The target was a DUF3795 domain-containing protein from Actinomycetota.

Target sequence: MNEGSQKDFTAYCGLCCQDCIPSKKRLFELIRELSFLASELHLDSYAELKTPNNPIFANYAIFESMLSELAWLECAAPCRLGGGKTECGIRDCAIARGYEGCWECAEMKECKRLMPLRAFHGRTIDENLDAIKECGIDDWSPKKGNHYPWS

Starting nanobody, numbered sequentially along the chain: QVKLEESGGGLVQAGGSLRLSCAASERSAVLANMAWFRQAPGAEREFVAVISRNGRSTYYADSVKGRFTISRDNAKVTVYLQMNNLKREDTAVYFCAVTILSDLTDDPEDYKYWGQGTQVTVSS

All structures and binding effects here were predicted computationally, and none was measured.

Round 1 tested Val98→Ile in the binder's CDR3, where valine rested against target Phe36. The predicted effect was neutral, and the starting design remained the current lead. Isoleucine met the same ring, so its extra carbon apparently added little.

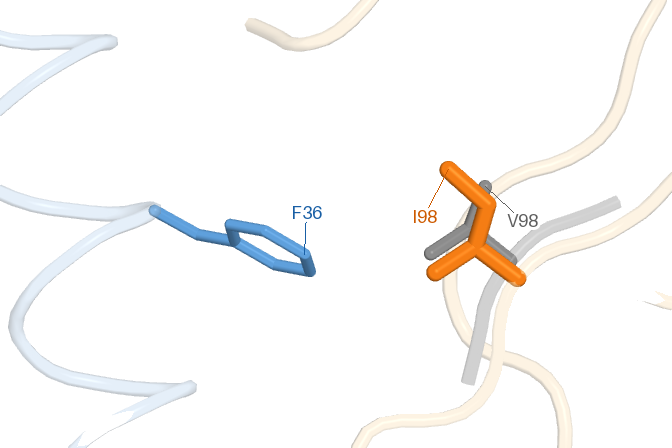
Val98→Ile beside target Phe36, with the old side chain gray, the new one orange and target residues blue. Throughout, dashed lines are the polar contacts of just the one model drawn; the text counts only contacts that most of the models share.

Round 2 made Ile100→Leu in CDR3. Isoleucine lay against Arg32, Glu33 and Phe36 on a target helix, its backbone hydrogen-bonded to Arg32. The mutant outperformed the start in silico and became the current lead. Leucine kept the same contacts, which left the gain unexplained, though branching farther from the backbone may have eased the fit.

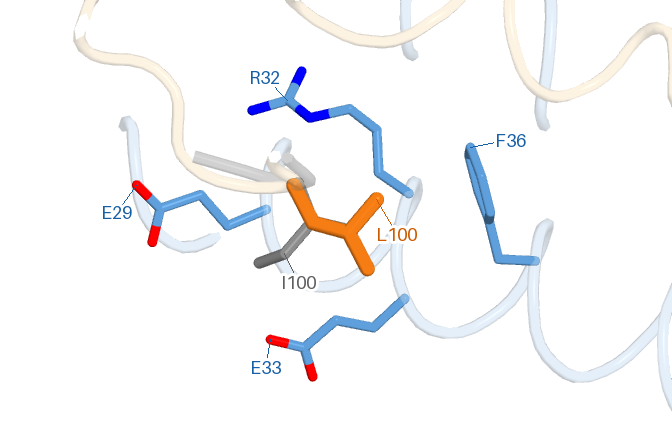
Ile100→Leu with target Glu29, Arg32, Glu33 and Phe36.

Round 3 combined Arg53→His/Leu100→Ile/Asp106→Pro. In CDR2, Arg53 touched target Trp72, formed a salt bridge and hydrogen bond with Glu74, and sat near the like-charged Arg32. Binder Leu100 lay on the helix, while Asp106 had no stable contact. The calculation disfavored the set. His53 merely touched target Glu74, Ile100 retained the helix contacts, and Pro106 found no partner. Both the lost salt bridge and the return to isoleucine could have contributed.

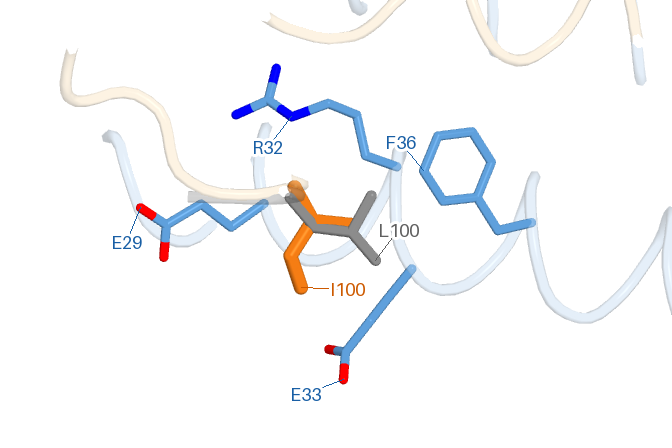
Leu100→Ile with target Glu29, Arg32, Glu33 and Phe36.

Round 4 tried Leu100→Phe, replacing the leucine that contacted target Arg32, Glu33 and Phe36. The result was a predicted loss. Phenylalanine preserved those contacts, and binder Tyr113 even gained a hydrogen bond to target Glu40, so the contacts offered no explanation. A rigid ring may have fitted less comfortably than leucine.

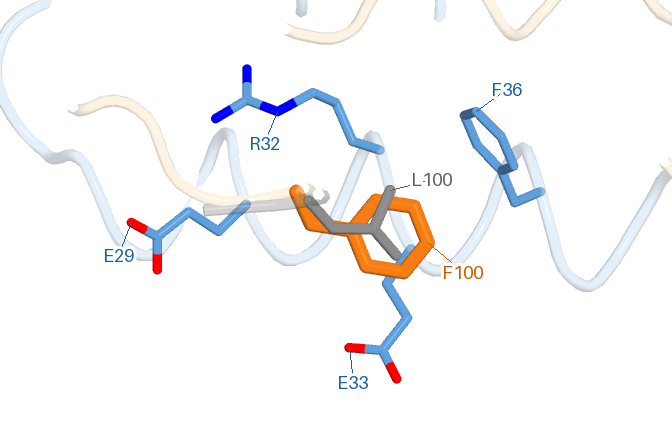
Leu100→Phe beside target Arg32, Glu33 and Phe36.

Round 5 introduced Ser102→Trp in CDR3. Serine touched target Lys25 and hydrogen-bonded to Arg32, Glu74 and, through its backbone, Glu29. The predicted effect was strongly negative. Tryptophan could not be placed reliably in the model; it was plausibly too bulky for this polar site.

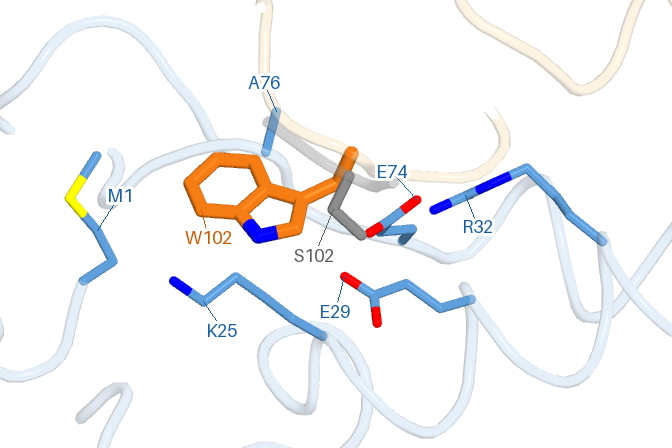
Ser102→Trp among target Lys25, Glu29, Arg32 and Glu74.

Round 6 examined Arg56→Lys in CDR2, where arginine hydrogen-bonded to target Thr86. The calculation showed no real preference, and arginine stayed. Lysine made the same bond, suggesting that either long, positive side chain could serve this target loop.

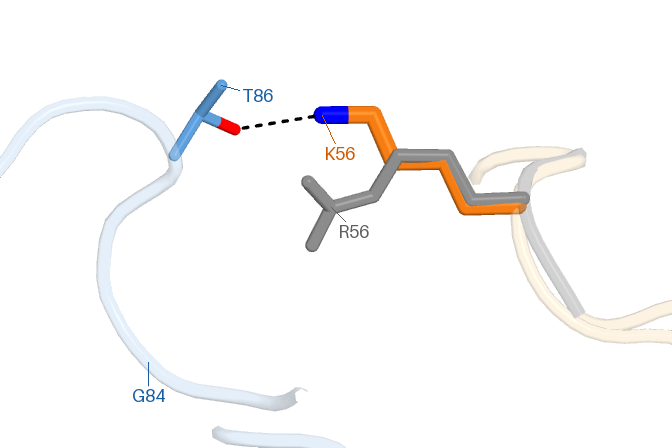
Arg56→Lys near target Gly84 and Thr86.

Round 7 brought together Ser28→Thr/Asn33→Pro/Ser57→Pro across CDR1 and CDR2. Ser28 touched target Phe36, and the other two had no lasting contacts. The combination gave a predicted gain and became the current lead. Thr28 reached target Ser35 as well as Phe36, Pro33 met target Arg32, and Pro57 met target Ala77. Binder Arg53 also no longer sat close to target Arg32. Added packing, stiffer loops or less repulsion might have helped, but no mutation could be credited alone.

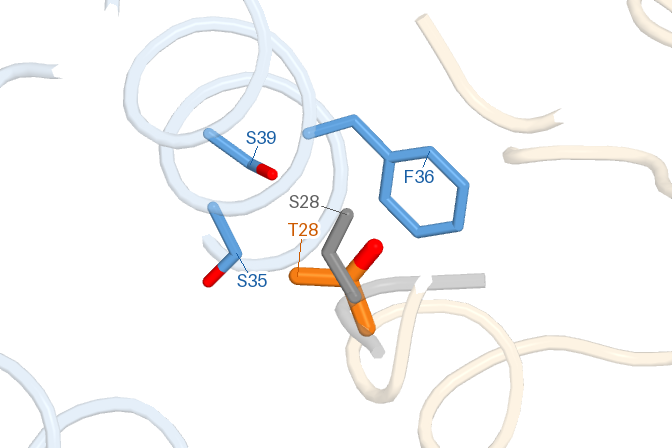
Ser28→Thr with target Ser35, Phe36 and Ser39.

Round 8 tested Ser102→Pro. In the current lead, serine hydrogen-bonded to target Glu29, Arg32, Glu74 and the Lys25 backbone. The mutant underperformed by a wide margin in silico. Proline still touched Lys25 and Glu29 but made none of these bonds. Its lack of both a hydroxyl and a backbone NH probably accounted for the loss.

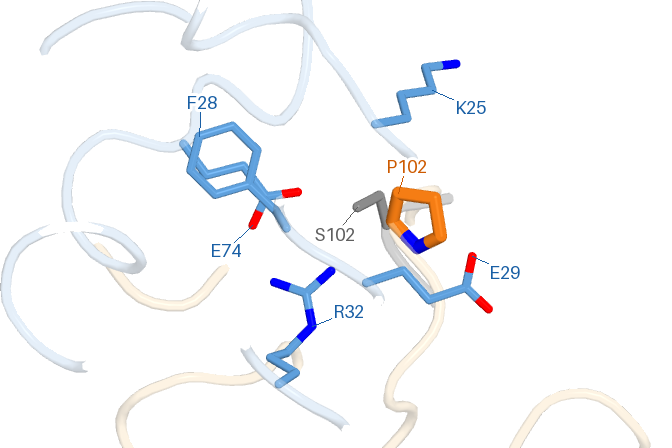
Ser102→Pro among target Lys25, Glu29, Arg32 and Glu74.

Round 9 placed Ser102→Leu in the same hydrogen-bond network. It was strongly disfavored by the calculation. Leucine leaned on target Glu74 and Ala76 without any of serine's bonds, and binder Ala32 and Pro33 lost their helix contacts. Hydrophobic bulk seemed a poor substitute for a small hydroxyl among charged residues.

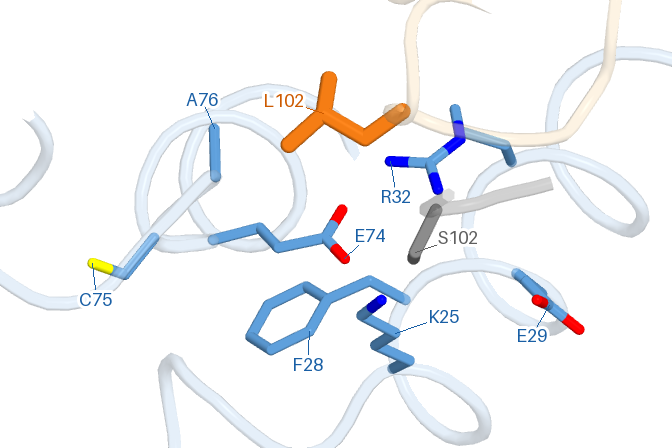
Ser102→Leu with target Lys25, Glu29, Arg32, Glu74 and Ala76.

Round 10 made Arg53→Thr. Arginine now lay against target Ala71 and Trp72 and hydrogen-bonded to their backbones and that of Glu74. The predicted effect was positive, and threonine entered the current lead. It only grazed Trp72, so the contacts did not account for the gain. Confining a flexible, charged arginine and stripping away its water may have cost more than its bonds returned.

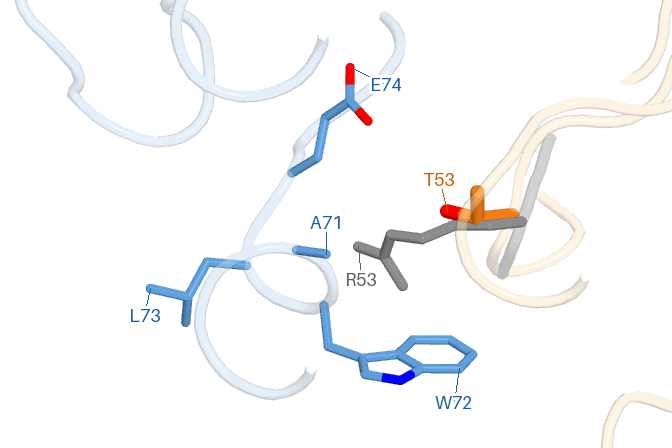
Arg53→Thr beside target Ala71, Trp72, Leu73 and Glu74.

Round 11 tried Ala32→Tyr in CDR1, where alanine sat against target Phe36. This variant underperformed the current lead in silico. Tyrosine contacted target Arg32 instead, while binder Val2, Glu26 and Thr28 lost contacts with target Phe36, Ser39 and Ser35, respectively. The large ring likely pushed its neighbors off the helix.

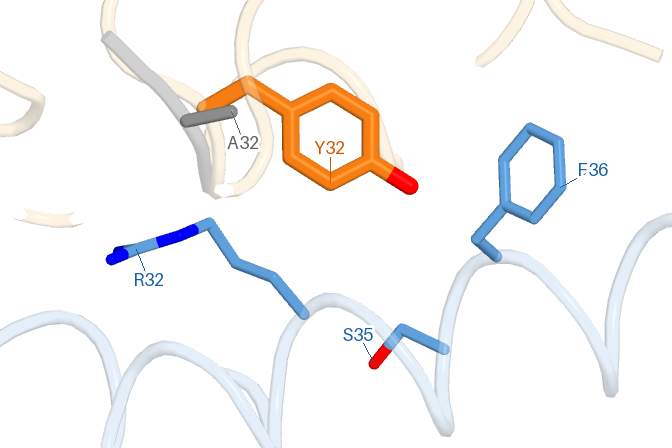
Ala32→Tyr with target Arg32, Ser35 and Phe36.

Round 12 combined Tyr59→Phe/Leu100→Ile/Tyr113→Gln. Tyr59 brushed target Ala77 and Leu81, Leu100 engaged target Arg32, Glu33 and Phe36, and Tyr113 also touched Phe36. A predicted loss followed. Ile100 stayed on the helix, but Phe59 and Gln113 had no stable partners, and binder Leu101 lost its backbone bond to target Arg32. Reduced cover for Phe36 and the less favored isoleucine were both plausible causes.

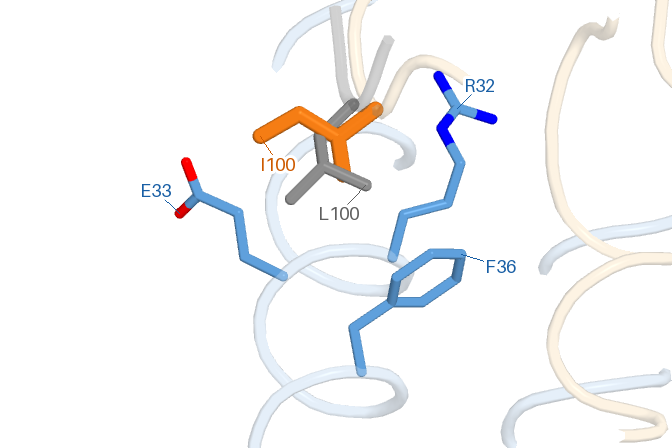
Leu100→Ile against target Arg32, Glu33 and Phe36.

Round 13 introduced Leu31→Gln/Ser52→Val/Ser102→Tyr. Leu31 touched target Ser68 and Ala71 and bonded through its backbone to Arg32, Ser52 skimmed target Ala76, and Ser102 held its polar network. The predicted loss was large. Gln31 gained a hydrogen bond to target Ser35 but left Ser68, and Val52 settled against target Ala76. Tyr102 bonded to the backbones of target Ser23 and Cys75 while giving up the bonds to Arg32 and Glu74. That trade fitted the earlier losses at 102, although the other mutations may have contributed.

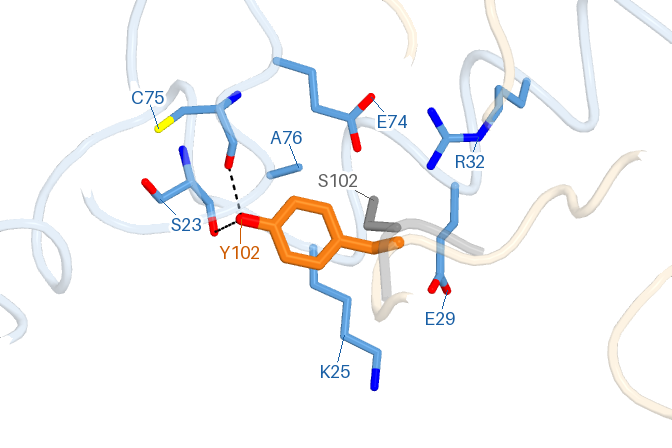
Ser102→Tyr among target Ser23, Lys25, Glu29, Arg32, Glu74 and Cys75.

Round 14 tested Thr53→Leu/Pro57→Glu/Asp106→Pro. Thr53 lightly touched target Trp72, Pro57 rested on target Ala77 and Gly82, and Asp106 had no steady partner. The calculation strongly disfavored the combination. Leu53 made only glancing contacts, Glu57 shifted to target Ala76, and Pro106 remained unengaged. Binder Asn54 lost its bond to the target Gly84 backbone, and Arg56 its packing against target Gly82. CDR2 may have loosened from this loop, though no single cause was isolated.

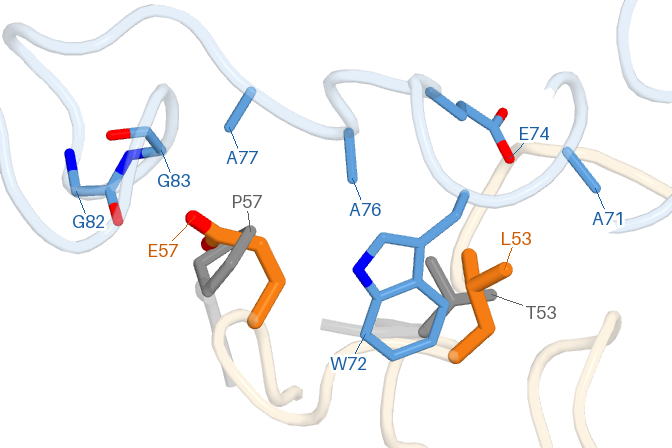
Pro57→Glu and Thr53→Leu with target Trp72, Glu74, Ala76, Ala77 and Gly82.

Round 15 examined Val98→Leu at the valine touching target Phe36. The two designs were about level in silico, so valine stayed. Leucine kept the contact, although binder Glu26 lost its bond to target Ser39. As with isoleucine, a slightly larger aliphatic side chain seemed tolerated without benefit.

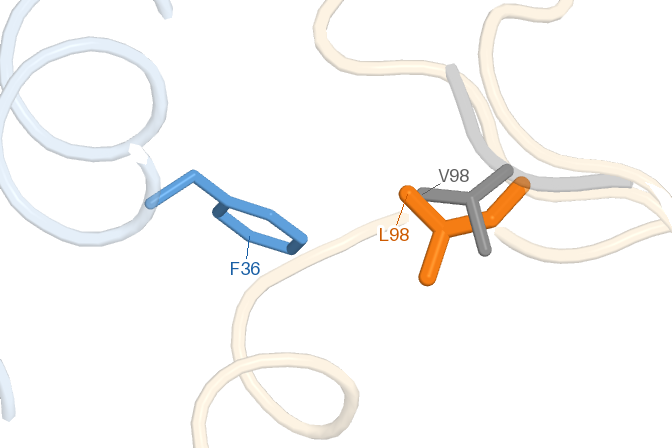
Val98→Leu beside target Phe36.

Round 16 made Leu31→Ile in CDR1, where leucine contacted target Ser68 and Ala71 and its backbone bonded to Arg32. Essentially no change was predicted, and leucine was retained. Isoleucine preserved the bond and the Ala71 contact while trading Ser68 for packing against Arg32, apparently an even exchange.

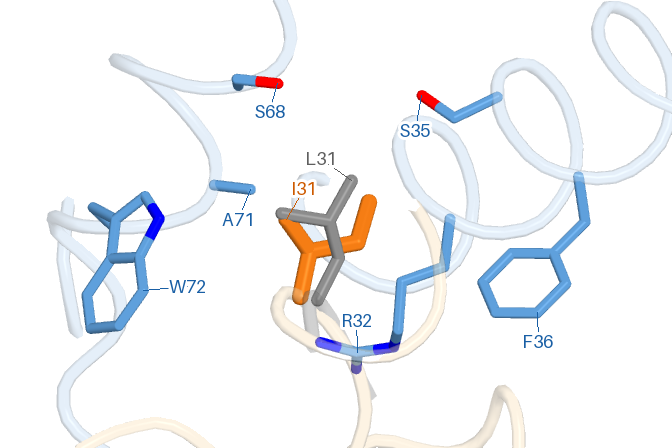
Leu31→Ile with target Arg32, Ser68, Ala71 and Trp72.

The best design was the lead from round 10, carrying Ser28→Thr/Asn33→Pro/Arg53→Thr/Ser57→Pro/Ile100→Leu. It far outperformed the start in silico, and its interface was predicted with confidence.

Final sequence: QVKLEESGGGLVQAGGSLRLSCAASERTAVLAPMAWFRQAPGAEREFVAVISTNGRPTYYADSVKGRFTISRDNAKVTVYLQMNNLKREDTAVYFCAVTLLSDLTDDPEDYKYWGQGTQVTVSS

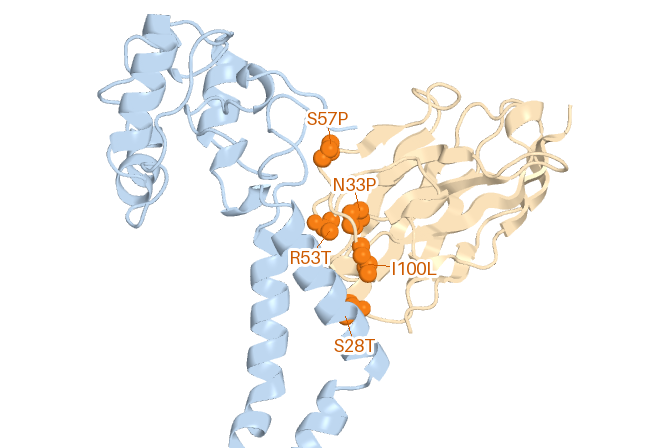
The final complex, with the target pale blue, the binder pale orange and side chains that differ from the start as orange spheres.

Overall, the predictions favored a binder that fitted closely along the target helix bearing Glu29, Arg32, Glu33 and Phe36. Binder Val2, Thr28, Ala32, Val98, Leu100 and Tyr113 surrounded Phe36, while the backbones of binder residues 31, 100 and 101 bonded to Arg32. Leucine was preferred at 100, whereas 31 and 98 accepted similar aliphatic residues. The clearest preference was for the small, hydrogen-bonding Ser102, next to the salt bridge from binder Asp103 to target Lys25.

In CDR2, the calculation favored threonine over arginine at 53 and accepted arginine or lysine at 56. Pro57, Pro33 and Thr28 were supported only as a group. The predictions argued against aromatic rings at binder positions 32 and 100 and, most strongly, against proline or bulky side chains at 102.